# A helical minibinder against a salmonid reelin domain

A methionine, with its flexible, water-avoiding side chain, sits on a β-strand of the reelin domain-containing protein from Salmoninae. The strands and loops around it formed the target site for a 63-residue minibinder. All structures here were predicted, and the binding outcomes were computed from those models rather than measured.

Target sequence: MLPGNSFHGSTGQSSSSPYTVTVNQTNYQPGDTIQVTLSGTFTYRGFLLEAHEEGQNKAVGTFSLGSGTGIVLVPCNGIAASGVSQSINQPRSSVTVTWTAPYSSSLGNIIVKSTFMQTSSVFWIAVPSMTVNRLSSIVNNNYSSYYNNYSSYYNNYCS

Starting binder: VIPKLDLKGKSEEEIVIRMFQFADYLIDTGKLKNSDEILKEQGLTPTQRDDFIFNAAKVIAQR

Predicted structure:
Amino acid sequence: MLPGNSFHGSTGQSSSSPYTVTVNQTNYQPGDTIQVTLSGTFTYRGFLLEAHEEGQNKAVGTFSLGSGTGIVLVPCNGIAASGVSQSINQPRSSVTVTWTAPYSSSLGNIIVKSTFMQTSSVFWIAVPSMTVNRLSSIVNNNYSSYYNNYSSYYNNYCS
Amino acid sequence: VIPKLDLKGKSEEEIVIRMFQFADYLIDTGKLKNSDEILKEQGLTPTQRDDFIFNAAKVIAQR
């Protein structure tokens, strides 16, 4: 019996994480899709993946899954599909899911974070990705005249 | 009275959500240390109780 409330791992490990959160692009605009990969040199048997605005404690955006079993979408902070969790404690070493940026004019830079459970008592909390920088402040107001001369359609090809 | 962790017939997503909610309840009421005994009494299988341990650890990690 290894309940989480009675082990030292209840605050997580302080050593460097053997697990990595990787994003396939480091910029975004609203509506962009970003592939997020959870990988490591050891297997993990659990994870909880969220995206947060840099410096904030609330989950943002939504995830979608490909095929597979034992991985589910969960609501975080009341936002449907804003988190991804392993539902079955089977070992994995690589999981890829898709994050979709919300349509928000005020959302800034994003960090995708995952907690990884090697065991129920050995886990690393909030392992971060690289920062995913918001592009929209340059494109919106200051470039209204450029808007007539440029294709805004590139958002679909660059994300 | 301790609410029942009812998992019968639920989807994988709903099972995880219910385990998160139950873990939150047990933490908030100071009963998490008794979780395995509570879940045995409620008739959860050894596999379900093992899954609960990992899901409860996620809740602890997020707090």

Each variant was made from the best design so far, called the parent, and compared with it. All mutations were in the binder.

## Helix 3 and a binder loop

The first variant had proline in place of Asp51, in helix 3. The starting binder could not be placed reliably on the target, so the aspartate had no known partner. When it came to this mutation, predicted binding got worse. The placement remained uncertain, and proline, lacking a backbone NH, may have disturbed the helix.

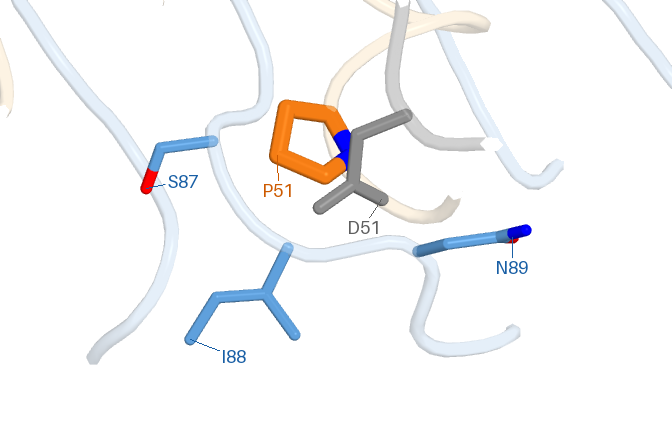
Proline in place of Asp51 near target Ser87, Ile88 and Asn89, with the old side chain gray, the new one orange and target residues blue. Here and below, any dashes link polar atoms that lie close in one sampled model; the discussion ignores those that don't recur across predictions.

The next variant had alanine in place of Leu32, in a loop, and histidine in place of Gln62, in helix 3. Neither original residue had an established contact. The net result was poorer predicted binding. The model again settled on no clear arrangement, leaving the cause unexplained.

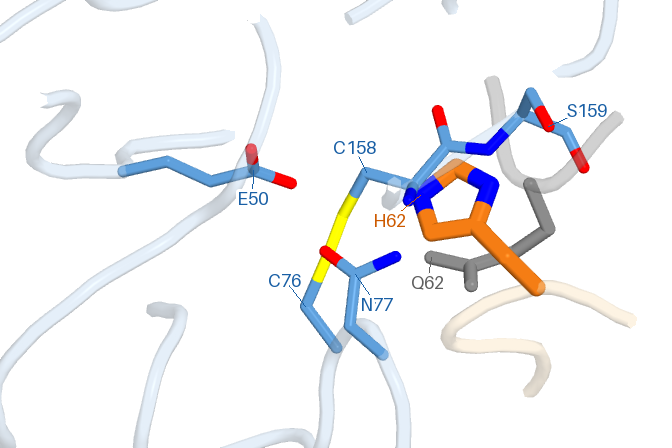
Histidine in place of Gln62 near target Glu50, Cys76 and Cys158, with the old binder laid onto the new pose.

Histidine in place of Gln62 was then paired with asparagine in place of Asp51, again in the unplaced starting binder. By prediction, this pair left the binder holding the target more tightly, and the variant became the parent. A defined interface appeared: Asn51 hydrogen-bonded to the backbone of target Asn89, while His62 lay against target Leu48 and Thr115 and hydrogen-bonded to the threonine. Unlike aspartate, asparagine can donate a hydrogen bond, which may have suited the backbone there. Neither mutation was tested alone.

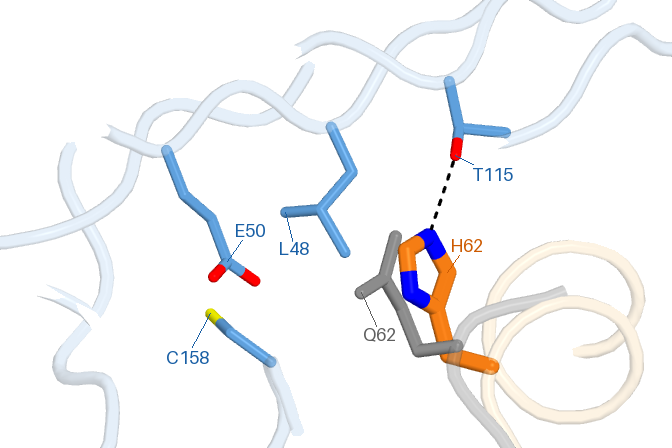
Histidine in place of Gln62 beside target Leu48, Glu50 and Thr115.

## The binder's phenylalanines and their neighbours

Methionine in place of Phe20 removed a helix 1 ring that had rested on target Tyr157. Modelled binding stayed about where it was, and the parent was kept. Met20 found no steady partner, and binder Ile17 and Gln21 also lost touch with Tyr157, while binder Ala57 gained contact with target Met117. Either that gain offset the losses or the tyrosine contacts contributed little.

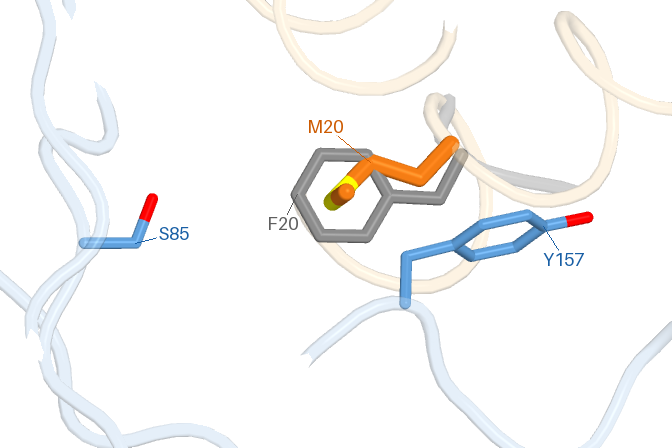
Methionine in place of Phe20 near target Ser85 and Tyr157.

Another variant combined glycine in place of Val16 with tyrosine in place of Phe54. Val16 had touched target Val72 and Ser87, while Phe54 had nestled among target Arg45, Asn89, Met117, Thr119 and Ser120. The pair gave poorer predicted binding, with no dependable model of the complex. Glycine removes packing surface and destabilizes helices, and tyrosine's hydroxyl may have crowded a well-filled site; either could have been responsible.

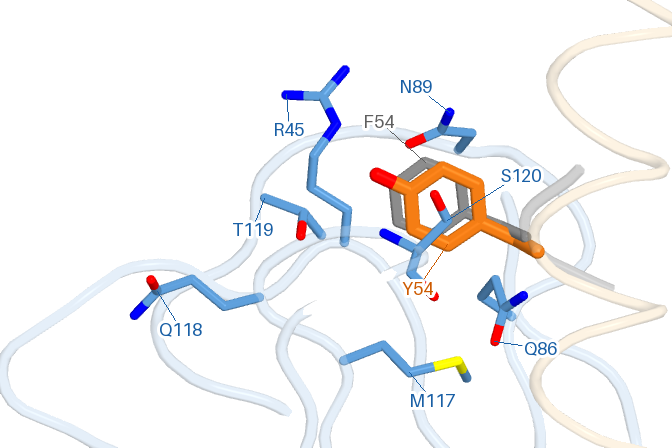
Tyrosine in place of Phe54 among target Arg45, Asn89, Met117, Thr119 and Ser120.

## Polar contacts along helices 1 and 3

Tyrosine in place of Asn51 came with asparagine in place of Lys58. Asn51 had bonded to the backbone of target Asn89. Lys58 had lain along target Phe47 and Met117, hydrogen-bonding to Ser85, Gln86 and the Phe47 backbone. The variant was expected to bind far less tightly, and its position became uncertain. Plausibly the ring was too bulky at 51, or asparagine too short and polar at 58.

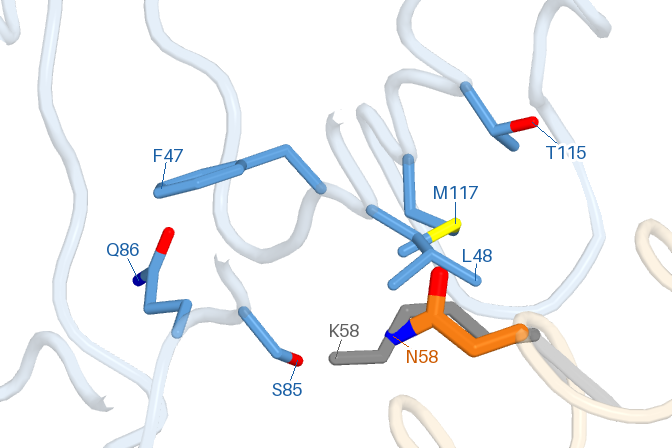
Asparagine in place of Lys58 near target Phe47, Ser85, Gln86 and Met117.

Isoleucine in place of Glu12 and glycine in place of Asp50 changed residues that had hydrogen-bonded to target Ser87 and Asn89, respectively. With these mutations, predicted binding got much worse. No reliable pose emerged. Neither new residue has a side chain able to hydrogen-bond, so the binder may have lost its hold on that target loop.

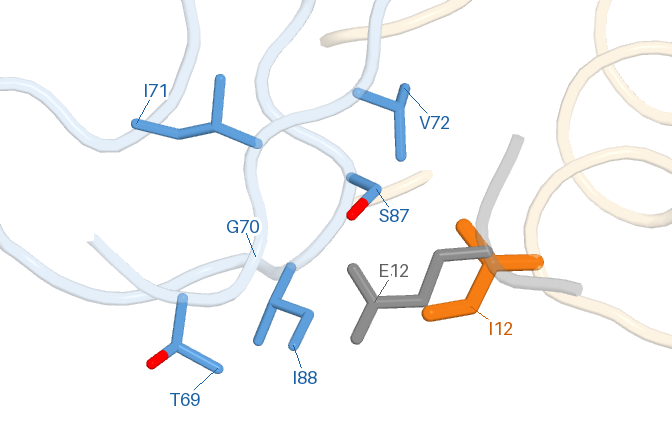
Isoleucine in place of Glu12 near target Val72, Ser87 and Ile88.

Tyrosine in place of Phe20 and methionine in place of Gln21 altered two neighbours of target Tyr157, to which the glutamine had also hydrogen-bonded. The outcome was poorer computed binding and an unresolved interface. The Met20 variant had given up these contacts at no evident cost, so their loss alone did not explain the decline.

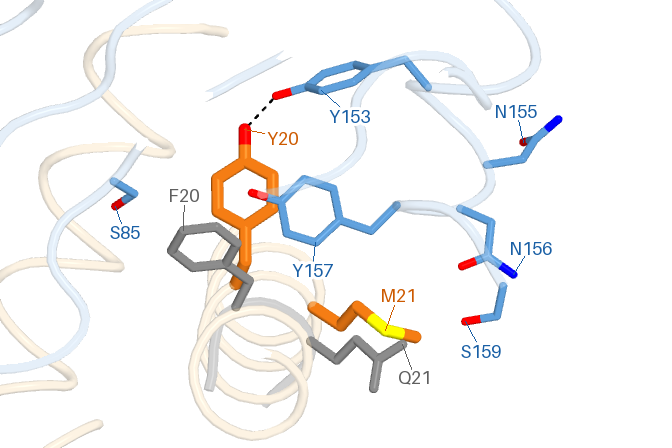
Tyrosine in place of Phe20 and methionine in place of Gln21 near target Ser85 and Tyr157.

Serine in place of Asp50, the partner of target Asn89, was combined with asparagine in place of Ala57, which had sat against target Ser120. The models suggested a much looser hold on the target and gave no trustworthy placement. Serine may have been too short to reach Asn89, or asparagine too large for the alanine's space.

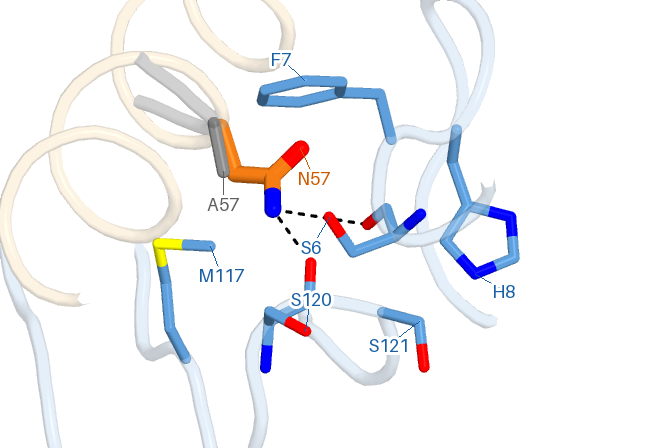
Asparagine in place of Ala57 near target Phe7, Met117 and Ser120.

Isoleucine in place of Glu12, the partner of target Ser87, was tried again with glutamate in place of Ile60, which had only grazed target Ser10. Here predicted binding got worse, and the pose was indeterminate. Both Ile12 variants had declined, consistent with a need for hydrogen bonding at 12, although each carried a second mutation.

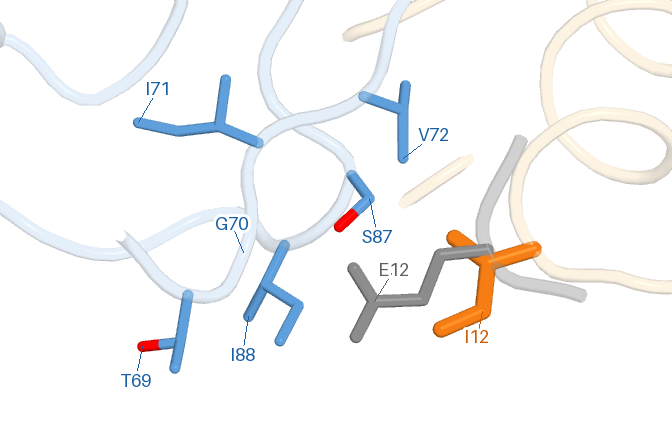
Isoleucine in place of Glu12 near target Ile71, Val72 and Ser87.

Alanine in place of Asn51, on its own, removed the amide that had bonded to the backbone of target Asn89. The result was poorer predicted binding, with no settled pose. Alanine suits helices and is too small to crowd its neighbours, so the missing amide was the likely cause. His62 was evidently not enough by itself.

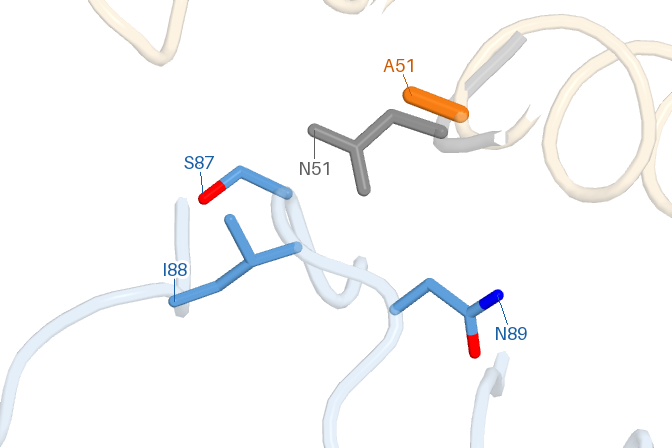
Alanine in place of Asn51 near target Ser87, Ile88 and Asn89.

## The middle of helices 1 and 3

Tyrosine in place of Ile53 accompanied asparagine in place of Phe54. The isoleucine had brushed target Ser120, and the phenylalanine had filled the space between target Arg45 and Met117. The variant was predicted to bind less tightly and could not be placed with assurance. A small amide probably could not replace the ring's broad packing surface, though the tyrosine may also have interfered.

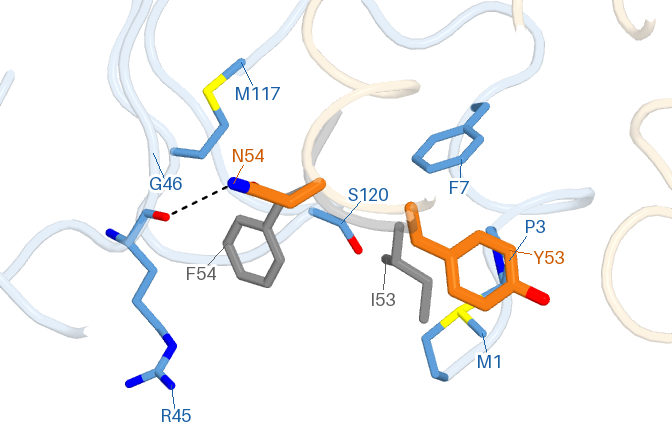
Tyrosine in place of Ile53 and asparagine in place of Phe54 near target Phe7, Arg45, Met117 and Ser120.

Lysine in place of Glu13 was paired with leucine in place of Phe20. Glu13 had lightly touched target Val72 and Leu73, and Phe20 had leaned on target Tyr157. With this pair, modelled binding got far worse and the interface lost definition. The earlier tolerance of Met20 cast suspicion on the charge reversal, but branched leucine might also have fitted poorly.

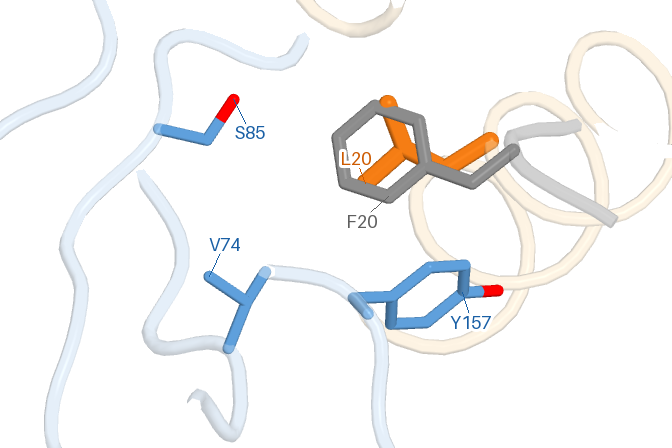
Leucine in place of Phe20 near target Val74, Ser85 and Tyr157.

Tyrosine in place of Asp50 and tryptophan in place of Asn51 exchanged both hydrogen-bonding partners of target Asn89 for rings. The result was poorer predicted binding, without a credible pose. The rings were probably too large to reproduce the close polar fit.

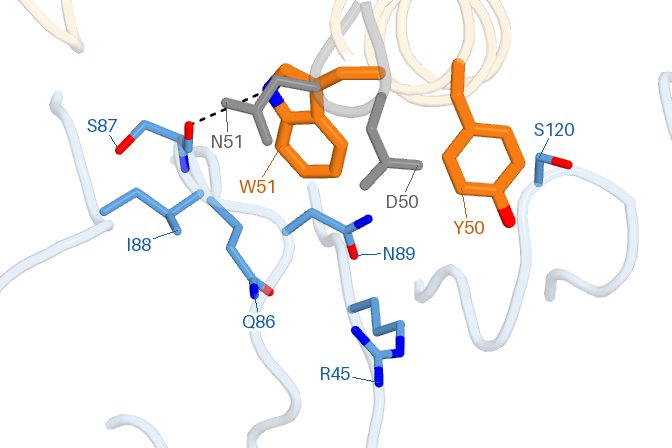
Tyrosine in place of Asp50 and tryptophan in place of Asn51 near target Arg45, Ile88 and Asn89.

Arginine in place of Met19, which had no consistent target contact, came with valine in place of Ile53, which had just reached target Ser120. The variant was expected to bind more tightly and became the parent. Arg19 hydrogen-bonded to the backbone of target Ser87, and Val53 met target Phe7. Binder Glu12 gained contact with target Val72, and binder Asn55 bonded to the backbone of target Gln86. Meanwhile, the binder lost the Ile17 contact and Gln21 hydrogen bond with target Tyr157, and the Lys58 bond to target Phe47. Arginine's long reach may have helped secure the loop, but the two mutations' contributions could not be separated.

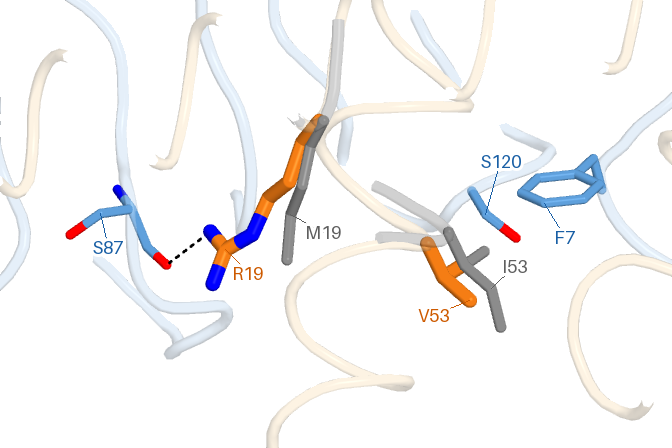
Arginine in place of Met19 and valine in place of Ile53 with target Phe7, Ser87 and Ser120.

## Around the target's Ser87 and Met117

Arginine in place of Asn51 changed a residue that now touched target Ile88 as well as bonding to the Asn89 backbone. For this single mutation, predicted binding got far worse, and no convincing pose remained. Arginine also donates hydrogen bonds, so the position apparently required asparagine's compact, neutral shape too.

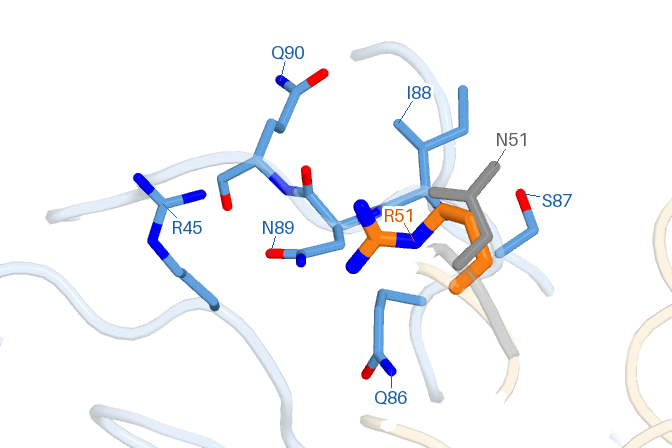
Arginine in place of Asn51 near target Ile88, Asn89 and Gln90, with the variant laid onto the parent's pose.

Methionine in place of Lys58 altered a side chain that, in this parent, lay against target Leu48 and Met117 without its former hydrogen bonds. The outcome was greatly improved predicted binding, and the variant became the parent. Met58 packed against target Phe47, Leu48, Thr115 and Met117. Binder Phe20 gained contact with target Val74, while binder Glu12 lost its contact with target Val72. Methionine probably kept lysine's reach while avoiding the cost of burying a charge in a largely hydrophobic patch.

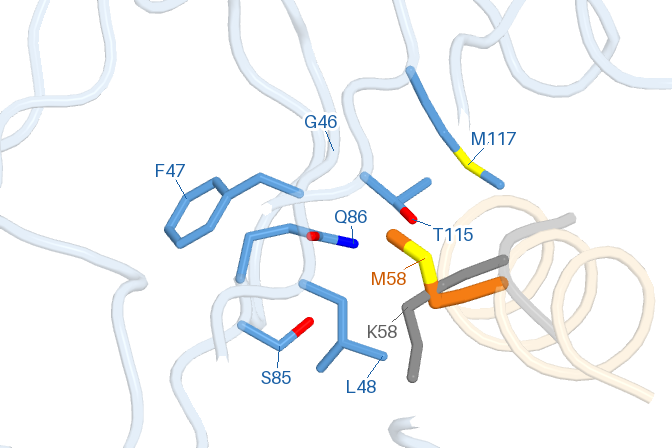
Methionine in place of Lys58 among target Phe47, Leu48, Thr115 and Met117.

Glutamine in place of Glu12 neutralized the side chain that hydrogen-bonded to target Ser87. The variant was predicted to bind about as tightly, so the parent was kept. Gln12 preserved the bond and also rested against the serine, suggesting that the charge was dispensable.

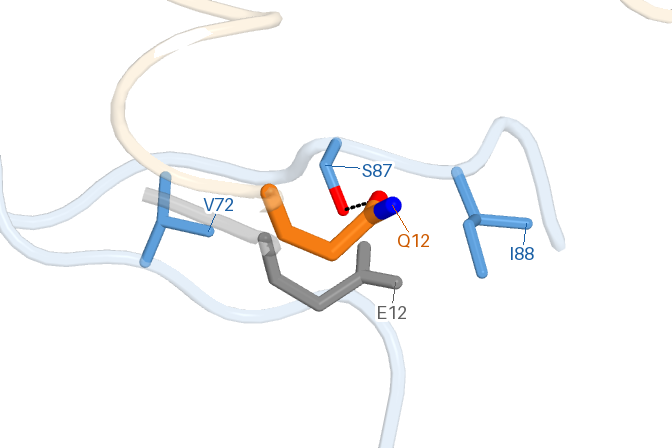
Glutamine in place of Glu12 near target Val72, Ser87 and Ile88.

## What the target wants from a binder

The best design carried Arg19, Asn51, Val53, Met58 and His62. It had a confidently modelled interface and far better predicted binding than the starting binder.

Final binder: VIPKLDLKGKSEEEIVIRRFQFADYLIDTGKLKNSDEILKEQGLTPTQRDNFVFNAAMVIAHR

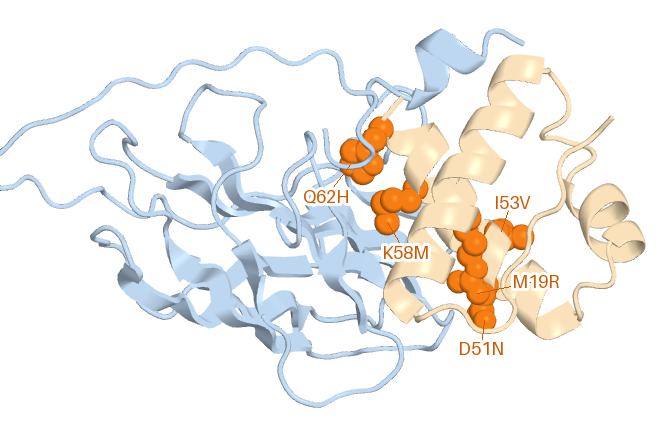
The final complex, with the target pale blue, the binder pale orange and side chains that differ from the start shown as orange spheres.

The predictions favored hydrophobic packing by helix 3 around target Met117. The clearest gain came from a long, uncharged methionine at binder position 58, against target Phe47 and Leu48. The best design also kept phenylalanine at 54 and a small alanine at 57, with histidine at 62 bonding to target Thr115, although these were never varied alone.

Along the target's stretch from Gln86 to Asn89, the predictions favored well-fitted hydrogen-bonding groups on the binder. Asparagine at 51 was the best supported, and glutamate or glutamine served at 12. Arg19, Asp50 and Asn55 completed this network, while Val16 packed beside it on target Val72. Position 20, facing target Tyr157, accepted methionine as well as phenylalanine when tested.

The models argued against a charged lysine at 58 and against alanine, proline or arginine at 51. Less certainly, since the evidence came from paired mutations, they disfavored rings at 50 and 51, isoleucine at 12, shortening Asp50, enlarging Ala57, reversing the charge at 13 and replacing Val16 or Phe54.